# Side-chain swaps in a minibinder for the glycerol operon regulatory protein

The target is the bacterial glycerol operon regulatory protein.

Target sequence: MDCENDNSIKSISRALDILEVLAMHKDGLGITEIARKAGLCKSTAHRIAATLVERGYVEHDRTPGNYRLGLKYIEIASFYINSLELQTEARPFLWELTSQLGLTAHLGILDAHEVVYVEKLDLFPNVRLYSQIGFRVPAYCSSLGKCLLSGLSSGELEAVMARCPFERFTDRTITNLKELKQELRQVRLQGWALDNEEHDIDYRCVGAPIFDYRGDVIAAVSASGSSSNLTDERIPMVVEKVKDSAMNISQRLGYVP

Starting binder: MSVEEQIQAVNIELLDLIFGVQKLRKIPNEEQSKRALELFARLKDLIKETGNRDYDSVYAYAYIIMPDFLKDTPYLPVHFKVAQ

Folding the sequences together gives this model.
Amino acid sequence: MDCENDNSIKSISRALDILEVLAMHKDGLGITEIARKAGLCKSTAHRIAATLVERGYVEHDRTPGNYRLGLKYIEIASFYINSLELQTEARPFLWELTSQLGLTAHLGILDAHEVVYVEKLDLFPNVRLYSQIGFRVPAYCSSLGKCLLSGLSSGELEAVMARCPFERFTDRTITNLKELKQELRQVRLQGWALDNEEHDIDYRCVGAPIFDYRGDVIAAVSASGSSSNLTDERIPMVVEKVKDSAMNISQRLGYVP
Amino acid sequence: MSVEEQIQAVNIELLDLIFGVQKLRKIPNEEQSKRALELFARLKDLIKETGNRDYDSVYAYAYIIMPDFLKDTPYLPVHFKVAQ
């Protein structure tokens, strides 16, 4: 399937490849490693990297000589992100949620059978957390995902989950569509979802759906933390706060309950 | 107080200020705008002082929300005004 590439501009594709390689390496890479991972000769990788450095997309540290992502792509992305009504309206409520609970607040959307994180806030930024903006987690084992899936019709759910492998992450993971449907029915009835160590042992999450003006579930908000912090005793209060946050955001988006 | 604790305290104060105003759908006044800019500059300096790139996400998030917060004020600095 190679004829489509006659219309591609190889130097642009190669620049994007380098950016994607560097996105996976926060501390940066040397030019030899960039060339290897991007499938380029060293001289080509060097010339493209130099252009990206000139334009601010890449930074080059003289010591140890590594290249890493620069701030230019964030500058451009900020215009896009700030034009999105969902993220803009949600931020104050996400901050309120994390401030009141001392838990990490997330905002997520559904893409196929995965959740994409689109906002994350907490009081104590943990720069090593894997739930970064843009990261993906399987929907069936996350509270955000269960909220998002609960908004789908039965036919839509079956289509979305048709290619899901239902990987088991813990002894608590739901691993088949029948059990997932039962869980989602409960989520629809109660208006919130729990991730009870279903993806990571010692990690729990409470989520609630966000509705747009049509009443469709378009996003979800959650509060998450260690099981020692988000205890069984705390869950009823956390549920109340997360549902309130989700309703406030929904109303800002034009939802009339 | 460690540099990390200072980063946390400055970040919390900045977000409290910005999101407190935005939750009420208000435009920040002169005092709020200048304080936000001061906190942002201090946050940037503290993160640079650590040399720890793990804090880049804290800086990036603050960079994203500052132009939105200041957009309707005379205090939005030129470096936040990216041409479209």

All structures and binding effects described here are computed, not measured.

Step 1. Our model suggests that the binder swaps D16W and F19M together hinder recognition of the target. Both sit in helix 1. W16 still lies against target W95 but loses the hydrogen bond that D16 makes to it. M19 keeps the phenylalanine's contacts with target R91, P92 and W95 but does not reach L121. Either loss could outweigh the contacts gained elsewhere. The starting binder remains the parent sequence, the best design so far and the basis for the next swap.

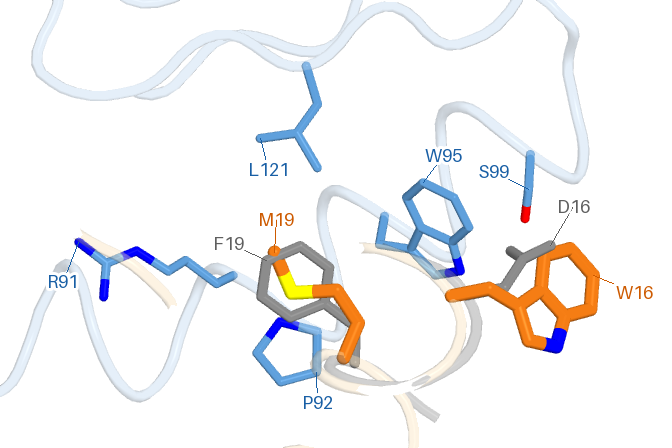
Binder swaps D16W and F19M near target R91, P92, W95 and L121, with old side chains in gray, new ones in orange and target residues in blue. Here and below, any dashes link polar atoms that lie close in one sampled model; the text goes by what most predictions agree on, which may be fewer bonds.

Step 2. Predicted binding strength for the L15F and D16T variant seems higher than for the parent sequence. In helix 1, F15 keeps the leucine's contact with target W95 and adds L121, while T16 preserves the hydrogen bond to W95 without the aspartate's packing. The larger ring plausibly covers this hydrophobic patch better, though the step cannot separate the two swaps. Both are carried forward.

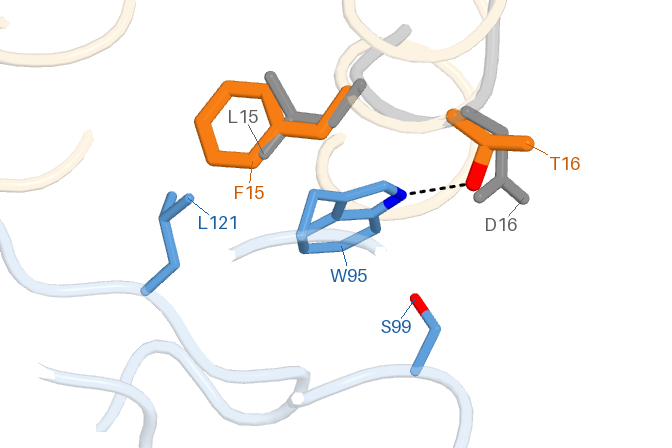
Binder swaps L15F and D16T beside target W95, S99 and L121.

Step 3. The F19T and Y59H variant's modelled engagement with the target likely fades sharply. In the parent, F19 rests against target R91, P92, W95 and L121, and Y59 in helix 3 meets target L71. The variant cannot be placed reliably on the target, so its contacts are unknown, but threonine is probably too small to replace the ring. Neither swap is kept.

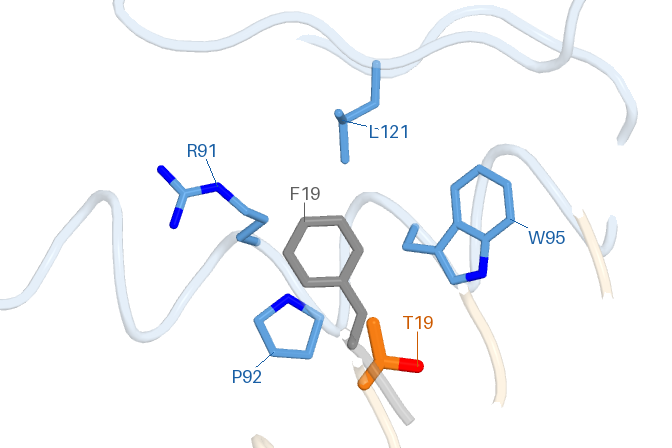
Binder swap F19T with target R91, P92, W95 and L121.

Step 4. Next comes F15A, and binding to the target drops, per the model. Alanine still touches target W95 but not L121. The binder also shifts, and its D54 loses a salt bridge to target K26 and contact with V127. This suggests that bulk at position 15 helps seat the whole binder, and F15 stays.

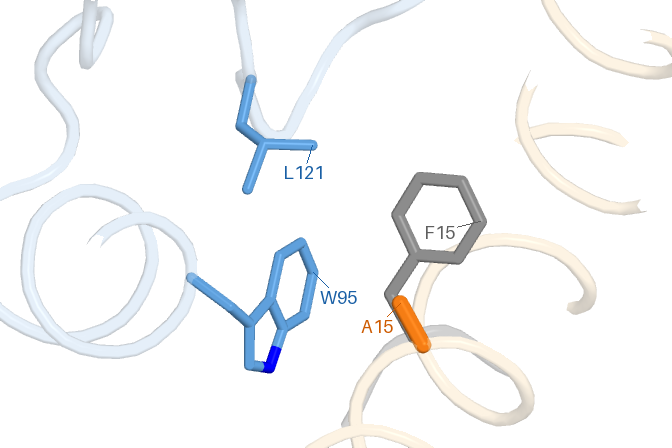
Binder swap F15A beside target W95 and L121.

Step 5. With P67V in place, the binder is predicted to outperform the parent sequence. The proline in helix 3 only grazes target S78 and N82, whereas valine settles against S78 and F79. Binder Y63 also gains contact with target S78, and binder D68 forms a salt bridge with target R91. Better nonpolar packing and the removal of a proline from a helix may both contribute. V67 joins the parent.

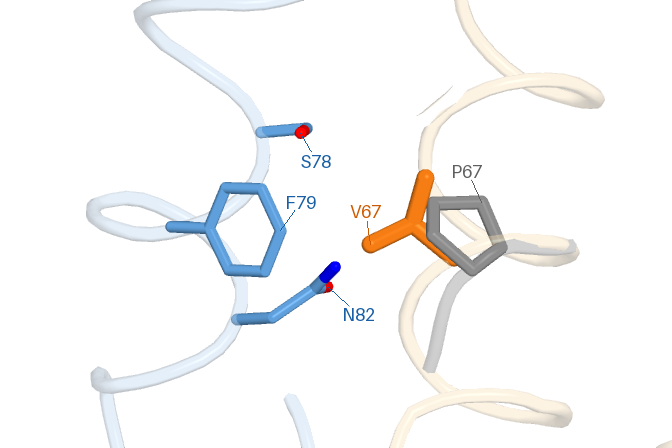
Binder swap P67V near target S78, F79 and N82.

Step 6. I12M and Y55E on the binder send computed binding down against the parent sequence. In helix 1, M12 meets target W95 and L123 just as isoleucine does. In helix 3, E55 gives up the tyrosine's packing against target V127, a nonpolar partner poorly suited to a carboxylate. Binder F15 also loses target L121, and binder D68 loses its salt bridge. Either swap could be responsible, and both are dropped.

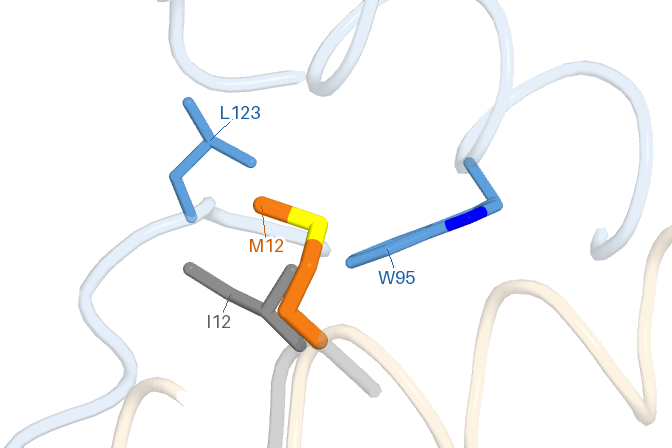
Binder swap I12M beside target W95 and L123.

Step 7. Our model suggests that L24E and H79F together enhance recognition of the target. Position 24 in helix 1 has no lasting target contact before or after. In helix 4, H79 only brushes target E75, and its replacement finds no steady partner. The contacts do not explain the gain. Both swaps enter the parent sequence.

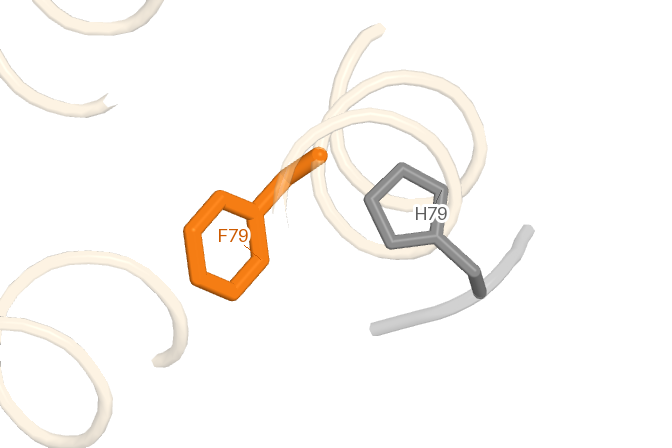
Binder swap H79F, with the old binder laid onto the new pose and no target residue close enough to draw.

Step 8. Predicted binding strength for the F19P variant seems far lower than for the parent sequence. Proline keeps contact with target P92 and W95 but loses R91. Along helix 1, binder I12 parts from target W95, binder F15 parts from target L121, and binder T16 loses its hydrogen bond. Lacking a backbone amide hydrogen, proline probably distorts this helix. F19 stays.

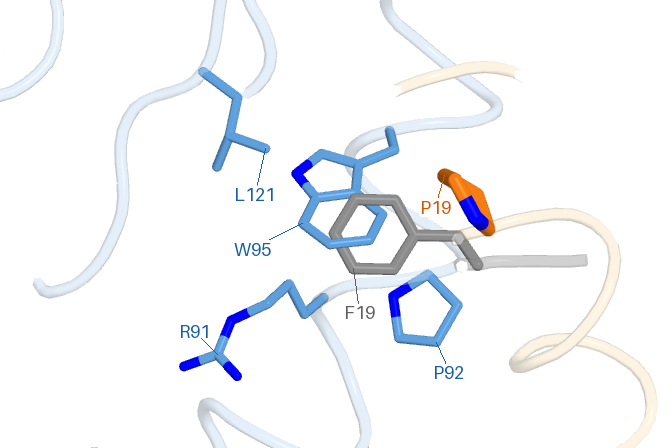
Binder swap F19P among target R91, P92, W95 and L121.

Step 9. The D56G variant's modelled engagement with the target likely remains steady. This aspartate in helix 3 only skims target L71, and glycine makes no lasting contact, so there seems little to lose. The parent is unchanged.

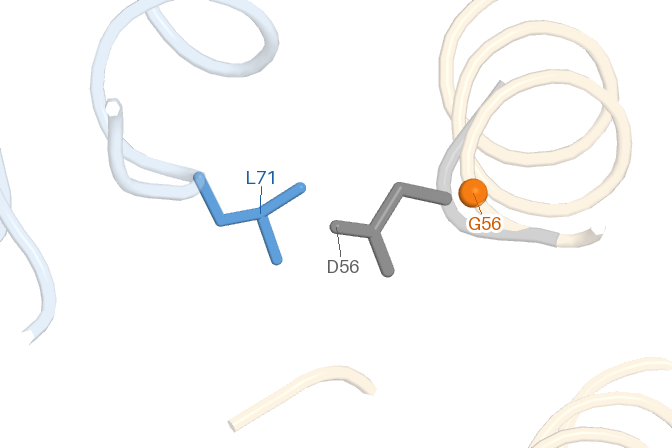
Binder swap D56G near target L71.

Step 10. When F19H and Y59H are tried, binding to the target drops steeply, per the model. H19 still meets target R91, P92 and W95, and H59 still meets target L71, so the contacts alone do not explain the fall. Histidine, smaller and more polar than either original ring, may cover these largely nonpolar surfaces poorly. The cost cannot be assigned to one swap, and neither is kept.

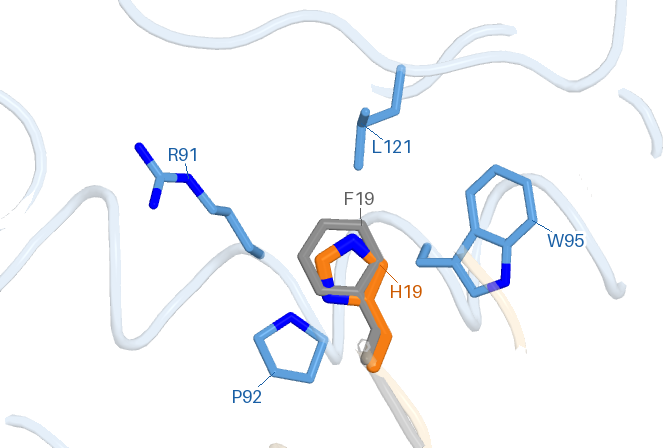
Binder swap F19H with target R91, P92, W95 and L121.

Step 11. With R53E in place, the binder is expected to match the parent sequence. In helix 3, R53 forms a salt bridge with target D61 but lies against the like-charged R68. Glutamate loses both interactions and lands near target D27, another like charge. Neither charge seems a clean fit for this mixed patch, and R53 remains.

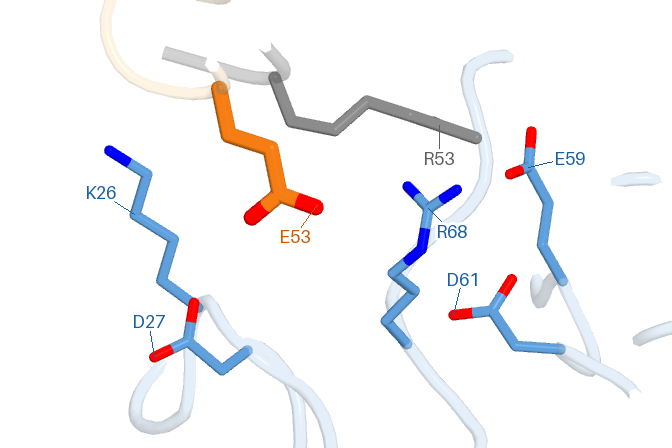
Binder swap R53E near target K26, D27, E59, D61 and R68.

Step 12. T16D and T50S on the binder leave computed binding flat against the parent sequence. Aspartate, like threonine, hydrogen-bonds to target W95, and position 50 in helix 2 has no steady target contact either way. This hints that the gain in step 2 owes more to L15F than to D16T. The parent keeps both threonines.

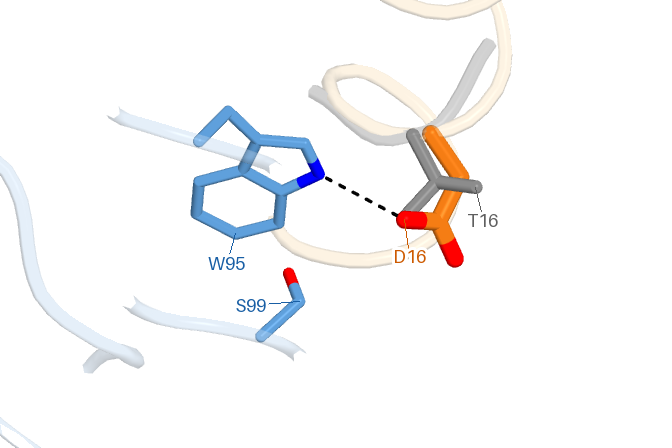
Binder swap T16D beside target W95 and S99.

Step 13. Our model suggests that Y63F has little effect on recognition of the target. Either ring in helix 3 lies against target I74 and E75, so the hydroxyl appears dispensable. Y63 is retained.

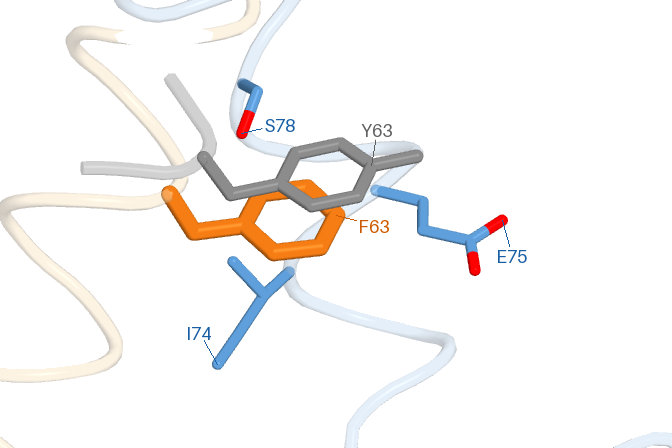
Binder swap Y63F near target I74, E75 and S78.

Step 14. Predicted binding strength for the Q8L variant seems level with the parent sequence. In helix 1, leucine keeps the packing against target F124 and P125 but cannot make the glutamine's hydrogen bond to the target L123 backbone. New contacts elsewhere, such as binder Y61 with target Y130, may compensate. Q8 stays.

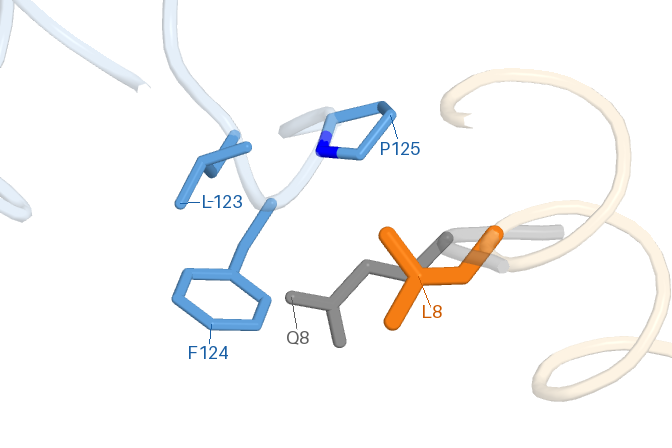
Binder swap Q8L beside target L123, F124 and P125.

Step 15. The V58R and A60W variant's modelled engagement with the target likely holds steady. In helix 3, position 58 trades packing against target P125 for a salt bridge with D122. W60 keeps the alanine's contact with target I74 but loses Y130. Gains and losses may cancel, and neither swap is adopted.

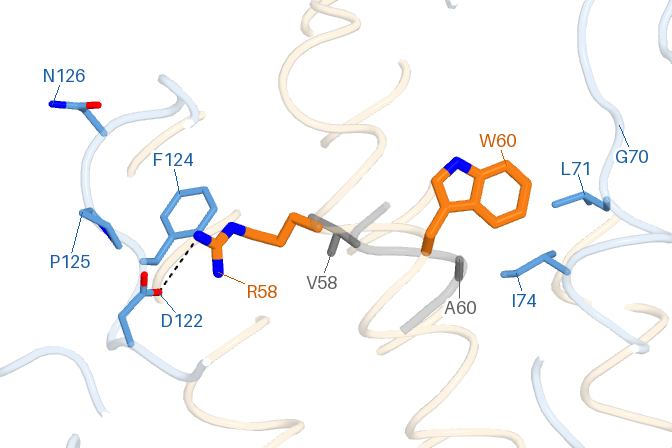
Binder swaps V58R and A60W near target L71, I74, D122 and P125.

The best design is the one from step 7. It carries L15F, D16T, L24E, P67V and H79F, and is predicted to bind far better than the starting binder, with a confidently modelled interface.

Final binder: MSVEEQIQAVNIELFTLIFGVQKERKIPNEEQSKRALELFARLKDLIKETGNRDYDSVYAYAYIIMVDFLKDTPYLPVFFKVAQ

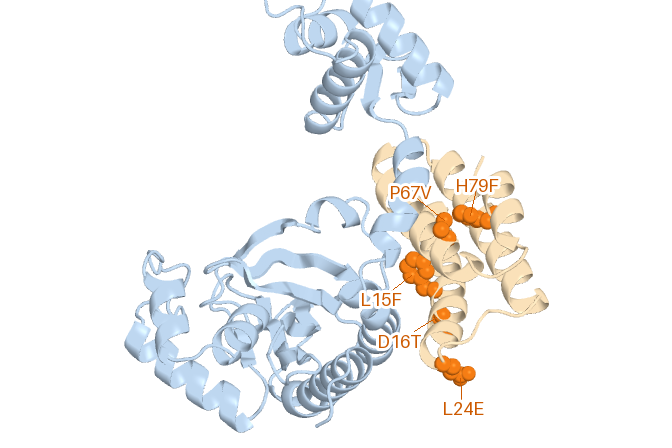
The final complex, with the target in pale blue, the binder in pale orange and side chains that differ from the start as orange spheres.

Against this target, the predictions favor an interface carried by binder helices 1 and 3. Helix 1 does best with phenylalanines at 15 and 19, covering target R91, P92, W95 and L121, and with a small hydrogen-bonding residue at 16, either threonine or aspartate, facing target W95. Helix 3 does better with valine than proline at 67, against target S78 and F79. Binder I12, Y55 and Y59 seem worth keeping, as do binder E24 and F79, though that evidence comes only from paired swaps.

Binder positions 8, 50, 53, 56, 58, 60 and 63 tolerate the swaps tried without a clear gain. The predictions disfavor shrinking position 15 to alanine or putting proline at 19, and every variant that replaces F19, alone or in a pair, fares worse.